# Designing an antibody Fv against reactive intermediate/imine deaminase

Target, reactive intermediate/imine deaminase: MEFITATEAPAAIGPYSHAVVRNGLAYCSGALPLDPASMALVDGIEGQSEQVIKNMTAVLEAAGSSLNKVVKTTIFLSDMGDFPVVNRVYAAAFGEHKPARSTVQVAALPLGALIEIECIAEVE

Starting Fv, numbered sequentially along each chain: VH: EVQLVESGGGVVQPGGSLRLSCAASGFTFDLYMMSWIRQAPGKGLEWVSGIFPGSDKGYYRDSVKGRFTISRDNSRKTLYLQMNSLRAEDTAVYYCARPTDENPYERNLAYWGQGTTVTVSS VL: DIVMTQTPLSLPVTPGEPASISCRSNQDLRDSDGDNLLEWYLQKPGQSPRLLIYKASTRASGVPDRFSGSGAGTDFTLRISRVEAEDVGVYYCMQSRQLPVTFGQGTKVDIK

Backbone model:
Amino acid sequence: MEFITATEAPAAIGPYSHAVVRNGLAYCSGALPLDPASMALVDGIEGQSEQVIKNMTAVLEAAGSSLNKVVKTTIFLSDMGDFPVVNRVYAAAFGEHKPARSTVQVAALPLGALIEIECIAEVE
Amino acid sequence: EVQLVESGGGVVQPGGSLRLSCAASGFTFDLYMMSWIRQAPGKGLEWVSGIFPGSDKGYYRDSVKGRFTISRDNSRKTLYLQMNSLRAEDTAVYYCARPTDENPYERNLAYWGQGTTVTVSS
Amino acid sequence: DIVMTQTPLSLPVTPGEPASISCRSNQDLRDSDGDNLLEWYLQKPGQSPRLLIYKASTRASGVPDRFSGSGAGTDFTLRISRVEAEDVGVYYCMQSRQLPVTFGQGTKVDIK
């Protein structure tokens, strides 16, 4: 079992790894829309969606994976009304790759984030 | 009760090194973001460095980047600041601090140690 | 870096009277859920700083109710409804919205 820390992603804010690799799969922690240098949330749902995917990509790369190897995503939203914006940014990032996906609205996200995405991806 | 006790301060010449320690007790150290704050004689408060509970990555004010290294040892419940290439402007009382109980990963400074004095003089 | 500006820098007071300290930031301190990430500290002579107020208006545990915080966005105020002799010291505002966290210059409150 390999524990992954991605230097290009925001530091973990609790007792967890960015990802855990086991049996050819990377189990990635939910990415938050933090700027890795300032640890501040970026403004707005479109910016946050872009930053979450950037942060998730950094974790995947550190684990030896990539967006096109993602098998499952789970999108957590504070407001389901944001889904059209999130879906557009998500579609642009994944292109023709279409992982399995769940999208749910939650009562709150850490730090007051508008969006969080976790994923599972193949390694190699 | 929450306690933070700094140690390791002293008098050094410019270019020298010191290692500060902050011994923590009365809380689950592993879960908290920790910070170093300094105060030069007669001056205001200045954040120096911070470290989140799940990472080895330190965050630094620009003037100390590359010279100072923050670290933590969760088994010993101790926060460290390795200070290299010290300058006269680093002369200050150094405090460690942690956030409120309800928000252990936030950047506020609810509990402070008593401070340890670093003097850099030729 | 977010710049925090306090006014006044020196505040002579008479015990029993109210006092106010202003803090202004050059950037909005609200996070995504609307919390204002602004703190107030008191440093009494010869002591470590003490947290008074966090999230602009929430009193820390053990802080007397004569201390109150208000404001939003970029403009914040600390009020002491009736100053006591033990309130002498330097008051600092601090933003915790982003790293590096940054302090105002301090306001020295002293008895006339």

All structures and binding effects described here are computed predictions, not measurements.

## The VH loops and VL CDR-L1

Trial 1. What does VH Phe52→Gln + Pro53→Thr do in CDR-H2?

Result: The variant is inferior by the score to its parent, the starting design, which is kept. Both new side chains are more polar, but neither design docks reliably, so no contact can explain the difference.

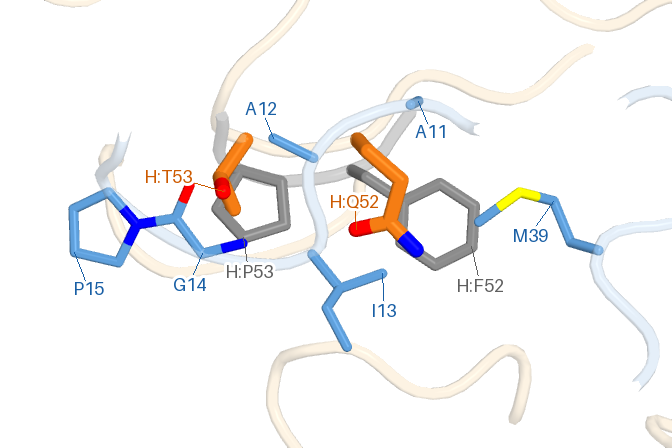
VH Phe52→Gln + Pro53→Thr near target Ile13, Gly14 and Met39, with old side chains gray, new ones orange and target residues blue. Each close-up shows one of several predicted models, with close polar atoms joined by dashes; the text goes by what most predictions agree on, which may be fewer bonds.

Trial 2. How does VH Leu31→Met + Gly54→Arg, in CDR-H1 and CDR-H2, compare?

Result: Predicted binding is weaker, and the parent stays. Arginine adds bulk and charge where there was no side chain, though the placement is again too uncertain to show whether that matters.

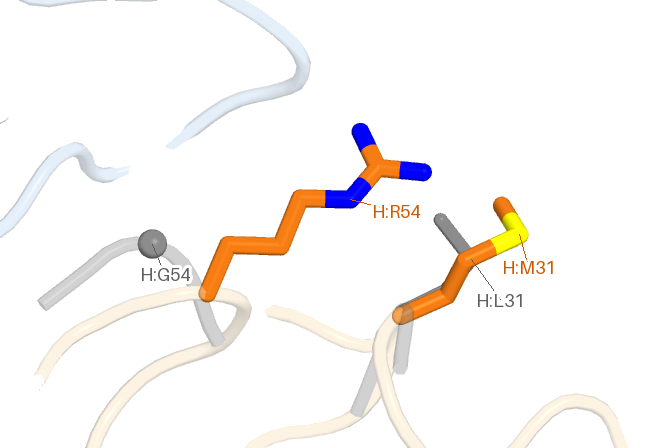
VH Leu31→Met + Gly54→Arg, with no target residue close enough to draw.

Trial 3. What follows from VH Tyr105→Glu + VL Asp31→Leu, in CDR-H3 and CDR-L1?

Result: The pair is predicted to boost binding and becomes the parent. A credible pose emerges, with VH Glu105 against target Ile13 and VL Leu31 grazing target Leu41 and Leu111. Leucine plausibly suits those nonpolar neighbours better than a charged aspartate, although the two substitutions cannot be judged separately.

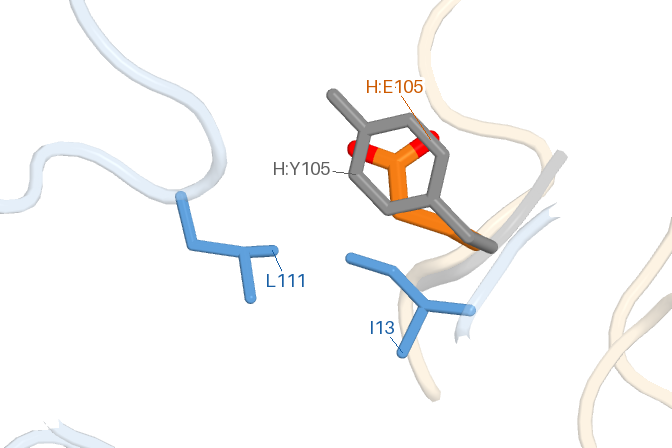
VH Tyr105→Glu beside target Ile13 and Leu111.

## CDR-H2 and the VL loops

Trial 4. How does the new parent respond to VH Gly54→Ala + Tyr59→Trp, both in CDR-H2?

Result: Predicted binding is much weaker, so neither is kept. In the parent, VH Gly54 brushes target Ala12, Gly14 and Tyr16, while VH Tyr59 hydrogen-bonds to the backbone of target Ala11 and rests on Ala11 and Met39. The variant has no dependable pose. An added methyl may crowd the target loop, and tryptophan lacks tyrosine's hydroxyl.

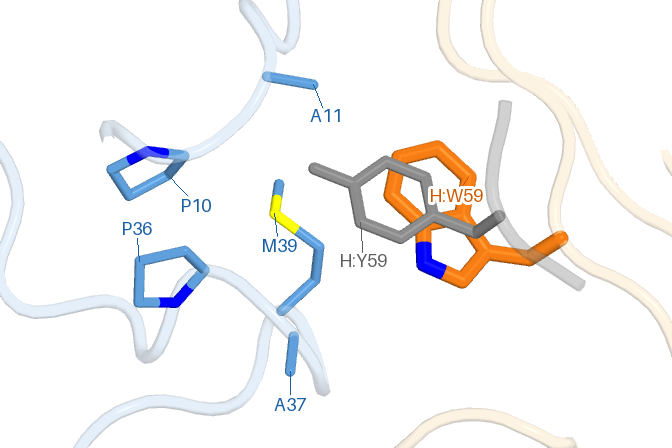
VH Tyr59→Trp near target Ala11, Pro36 and Met39.

Trial 5. What about VH Pro53→Phe + VL Leu99→Asp, the latter in CDR-L3?

Result: This design is far inferior by the score and is dropped. VH Pro53 lay against target Ile13 and Gly14, with a backbone hydrogen bond to Gly14. VL Leu99 covered target Ser38 and Met39 and bonded to the Ser38 backbone. Docking is now uncertain, perhaps because CDR-H2 loses proline's rigidity or because aspartate brings a charge up to methionine.

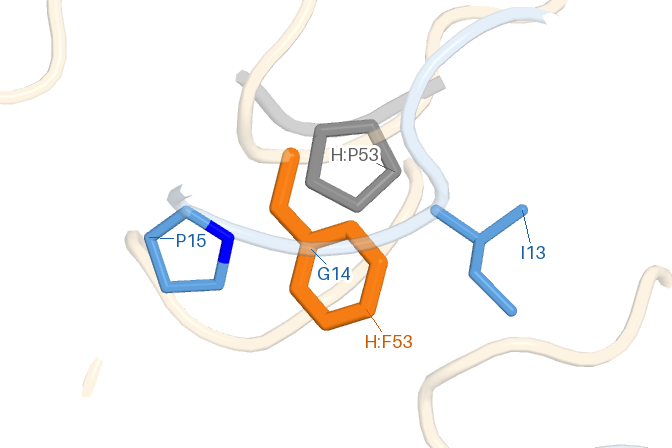
VH Pro53→Phe beside target Ile13, Gly14 and Pro15.

Trial 6. Where does VH Pro53→Arg + VL Asp33→Ser lead?

Result: It is predicted to diminish binding sharply, and the parent stands. The model no longer places the Fv with confidence. The substitutions remove the proline that fitted against target Ile13 and Gly14, and shorten the CDR-L1 residue that touched target Gly112. A long, charged arginine seems a poor match for that first, nonpolar patch.

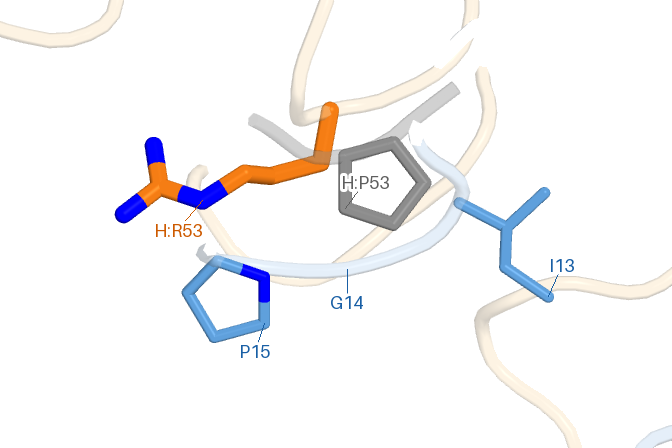
VH Pro53→Arg beside target Ile13, Gly14 and Pro15.

Trial 7. What is the effect of VH Ser55→Ile + VL Arg97→Leu, in CDR-H2 and CDR-L3?

Result: Predicted binding is far weaker, and both are discarded. VH Ser55 only skimmed target Ala11 and Ala12, but VL Arg97 made a salt bridge with target Asp43 and a hydrogen bond to the Leu41 backbone. Leucine's side chain can do neither, which may be why no clear pose remains. Crowding by isoleucine could also contribute.

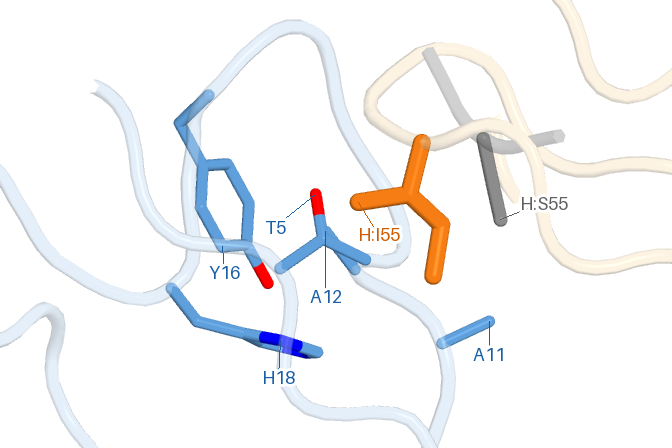
VH Ser55→Ile near target Ala11, Ala12 and Tyr16.

Trial 8. How does VL Asp33→Asn + Leu99→Tyr fare?

Result: The variant is superior by the score and takes over as parent. VL Asn33 touches target Gly112 as aspartate did, and VL Tyr99 keeps both the backbone bond to target Ser38 and the packing on Ser38 and Met39. These unchanged contacts do not explain the gain, though asparagine does remove a charge while preserving shape.

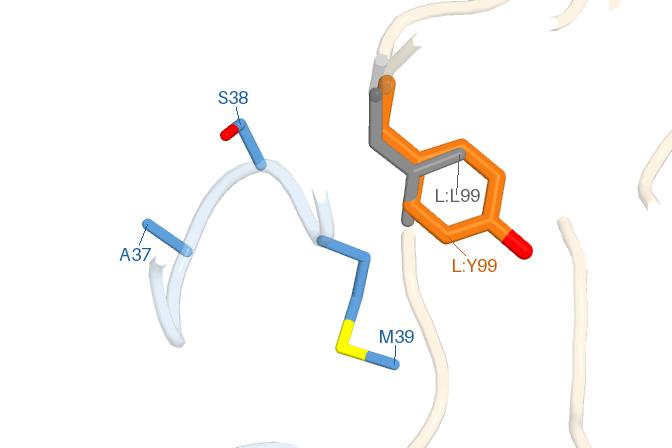
VL Leu99→Tyr beside target Ala37, Ser38 and Met39.

Trial 9. What happens with VH Tyr59→Ala + VL Ser32→Ala?

Result: The pair is predicted to diminish binding greatly and is not carried forward. VH Tyr59 bonded to target Ala11 and packed on Ala11 and Met39. VL Ser32, in CDR-L1, hydrogen-bonded to target Gln48 and touched Leu114. The variant docks unreliably, which fits the loss of two hydroxyls and an aromatic ring.

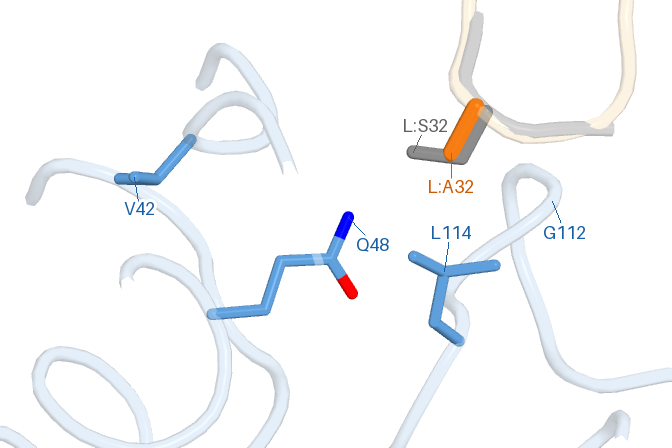
VL Ser32→Ala near target Gln48, Gly112 and Leu114.

Trial 10. What if CDR-H2 carries VH Phe52→Met + Tyr59→Ile?

Result: By the score it is far inferior, so the parent remains. VH Phe52 spanned target Ile13 and Met39, and VH Tyr59 spanned Ala11 and Met39. Both replacements are hydrophobic, yet the pose becomes doubtful. This suggests that flat rings, the tyrosine's hydrogen bond, or both matter beyond nonpolar character alone.

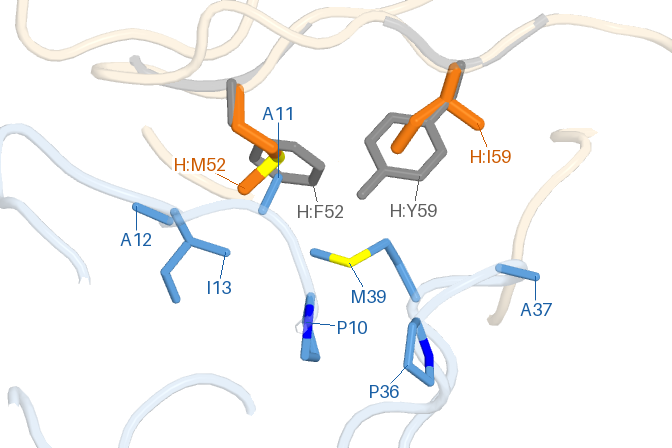
VH Phe52→Met + Tyr59→Ile overlaid near target Ala11, Ile13 and Met39.

Trial 11. And VH Tyr59→Ala + VL Tyr99→Thr?

Result: Predicted binding is much weaker, and the design is set aside. Both tyrosines pressed on target Met39, with the VH one also reaching Ala11 and the VL one Ser38. The smaller replacements probably leave too little surface around that methionine, and no convincing pose is found.

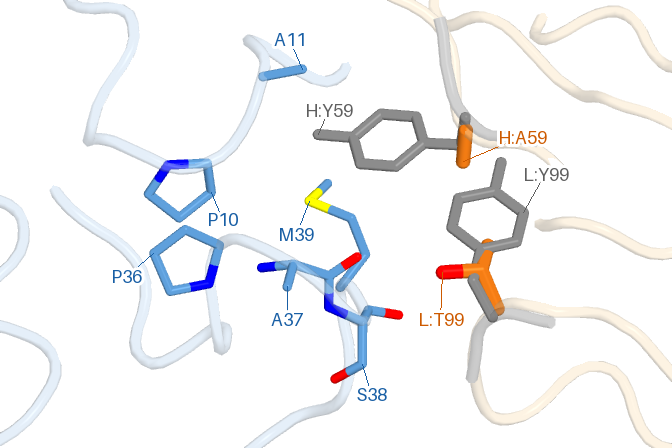
VH Tyr59→Ala + VL Tyr99→Thr overlaid near target Ala11, Ser38 and Met39.

Trial 12. What comes of VH Gly54→Ala + VL Ser32→Arg?

Result: The combination is predicted to diminish binding markedly, leaving the parent in place. VH Gly54 lay just within reach of target Gly14, and VL Ser32 met target Gln48 and Leu114. With both enlarged, the Fv has no settled position. Since trial 9 also fares badly with alanine at VL 32, that site may need both small size and a hydroxyl.

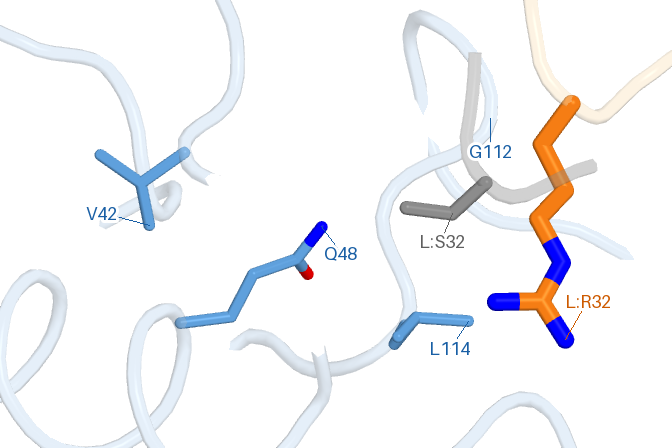
VL Ser32→Arg near target Val42, Gln48 and Leu114.

Trial 13. How does VH Pro53→Lys + VL Arg97→Pro score?

Result: It is far inferior to the parent, which is retained, and its docking is uncertain. Lysine replaces the compact ring that sat on target Ile13 and Gly14. Proline at VL 97 cannot reproduce arginine's bonds to target Asp43 and Leu41, and it may also distort CDR-L3.

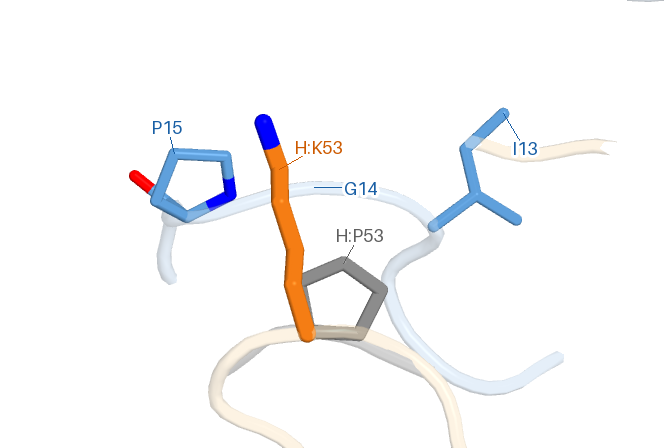
VH Pro53→Lys overlaid beside target Ile13, Gly14 and Pro15.

## CDR-H1, CDR-H3 and neighbouring loops

Trial 14. What does VH Leu31→Ile + Glu105→Arg do?

Result: Predicted binding is weaker, so the parent is unchanged. VH Leu31 rested on target Pro15, whereas isoleucine makes no lasting contact. VH Arg105 still meets target Ile13 but loses glutamate's contact with Leu111, and VH Arg107 gives up a hydrogen bond to the target Ser38 backbone. Reversing the charge so near Arg107 may unsettle CDR-H3.

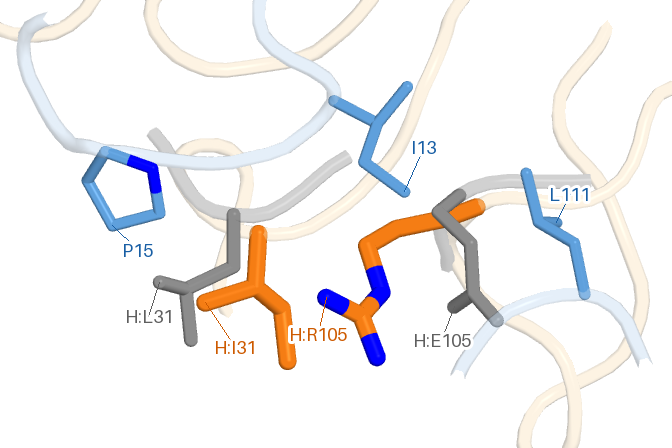
VH Leu31→Ile + Glu105→Arg near target Ile13, Pro15 and Leu111.

Trial 15. What about VH Leu31→Val + VL Leu37→Met, the latter in CDR-L1?

Result: This pair is predicted to boost binding and forms the next parent. The contacts do not show why: VH Val31 only grazes target Pro15, and neither residue at VL 37 touches the target consistently. The bond from VH Arg107 to target Ser38 disappears here too, so its loss alone is unlikely to explain trial 14.

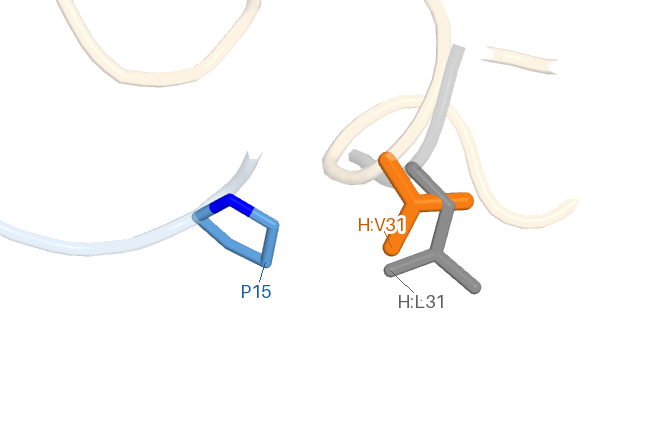
VH Leu31→Val beside target Pro15.

## CDR-L3 and its surroundings

Trial 16. How does VH Ser55→Gly + VL Tyr99→Trp compare?

Result: It is far inferior by the score and is not adopted. VL Trp99 keeps tyrosine's contacts with target Ser38 and Met39, but VH Gly55 loses serine's packing on target Ala11. VH Asp56 and Lys57 now touch Ala11 instead, and Asp56 also reaches target Thr5. Glycine may let CDR-H2 shift unfavourably, although a cost from tryptophan cannot be excluded.

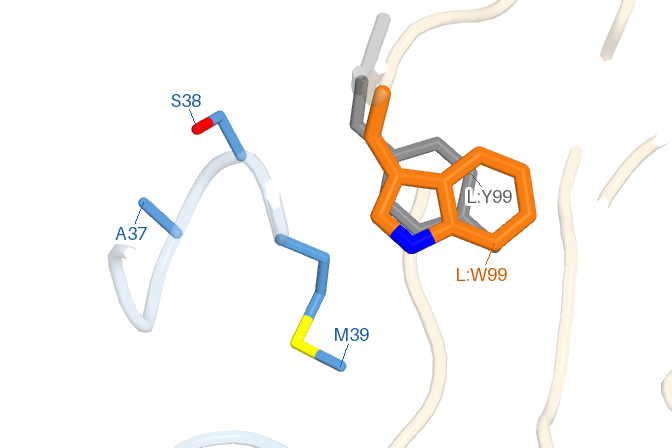
VL Tyr99→Trp beside target Ala37, Ser38 and Met39.

Trial 17. What follows from VL Tyr99→Leu + Val101→Phe, both in CDR-L3?

Result: Predicted binding is stronger, and both are kept. The restored VL Leu99 holds the same contacts with target Ser38 and Met39, while VL Phe101, like valine, has no regular target contact.

The differences appear in CDR-H3. VH Pro104 gains packing on target Ile13 and Leu111, and VH Glu105 gains a hydrogen bond to the Leu111 backbone. Meanwhile Glu105 leaves target Ile13, and VH Arg107 stops packing on target Met39. Phenylalanine may reposition this loop indirectly, but its effect is not isolated.

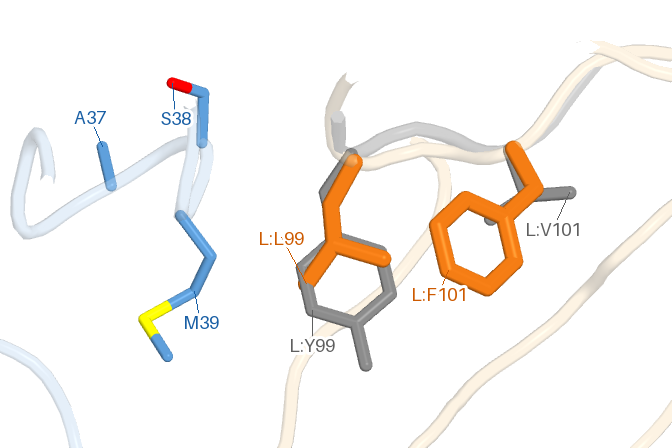
VL Tyr99→Leu + Val101→Phe near target Ala37, Ser38 and Met39.

## What this target wants from a binder

The best design comes from trial 17. It is far superior to the start by the score and has a confidently modelled interface. Its new residues are VH Val31 and Glu105, and VL Leu31, Asn33, Met37 and Phe101.

Final Fv: VH: EVQLVESGGGVVQPGGSLRLSCAASGFTFDVYMMSWIRQAPGKGLEWVSGIFPGSDKGYYRDSVKGRFTISRDNSRKTLYLQMNSLRAEDTAVYYCARPTDENPEERNLAYWGQGTTVTVSS VL: DIVMTQTPLSLPVTPGEPASISCRSNQDLRLSNGDNMLEWYLQKPGQSPRLLIYKASTRASGVPDRFSGSGAGTDFTLRISRVEAEDVGVYYCMQSRQLPFTFGQGTKVDIK

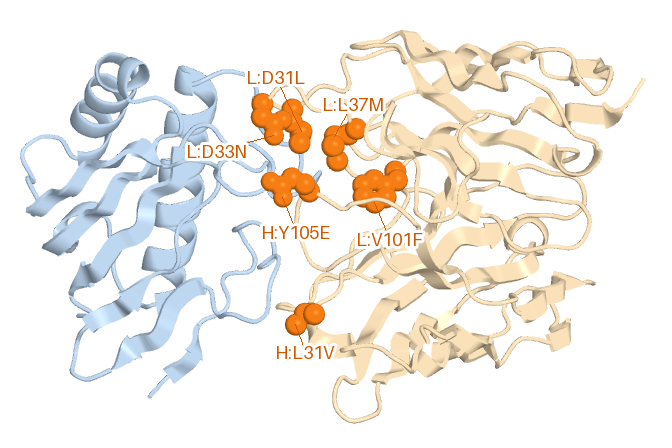
The whole final complex, with the target pale blue, the binder pale orange and side chains that differ from the start as orange spheres.

The predictions favor a binder that covers the target's nonpolar loop residues and hydrogen-bonds to their exposed backbone. In CDR-H2, that means aromatic VH Phe52 and Tyr59 around target Met39, with the tyrosine also bonding to Ala11. Between them, compact VH Pro53, Gly54 and Ser55 follow the target from Ala11 to Gly14, with Gly54 making a backbone bond to Gly14. VH Lys57 adds bonds to the backbone of target Thr7 and Pro36.

Target Leu111 gathers VH Pro104, Glu105 and Arg107 along with nonpolar VL Leu31, and Arg107 also bonds to the target Met39 backbone. Elsewhere in VL, the predictions favor a small hydroxyl at 32 for target Gln48, asparagine at 33 beside Gly112, arginine at 97 for Asp43, and leucine or tyrosine at 99 over Ser38 and Met39.

They disfavor replacing VH Pro53 or Tyr59, enlarging VH Gly54, putting a positive charge at VH 105, losing VL Ser32 or Arg97, and placing a short polar residue at VL 99. Because every trial changes two residues, these preferences are inferences, firmest where several different pairings agree.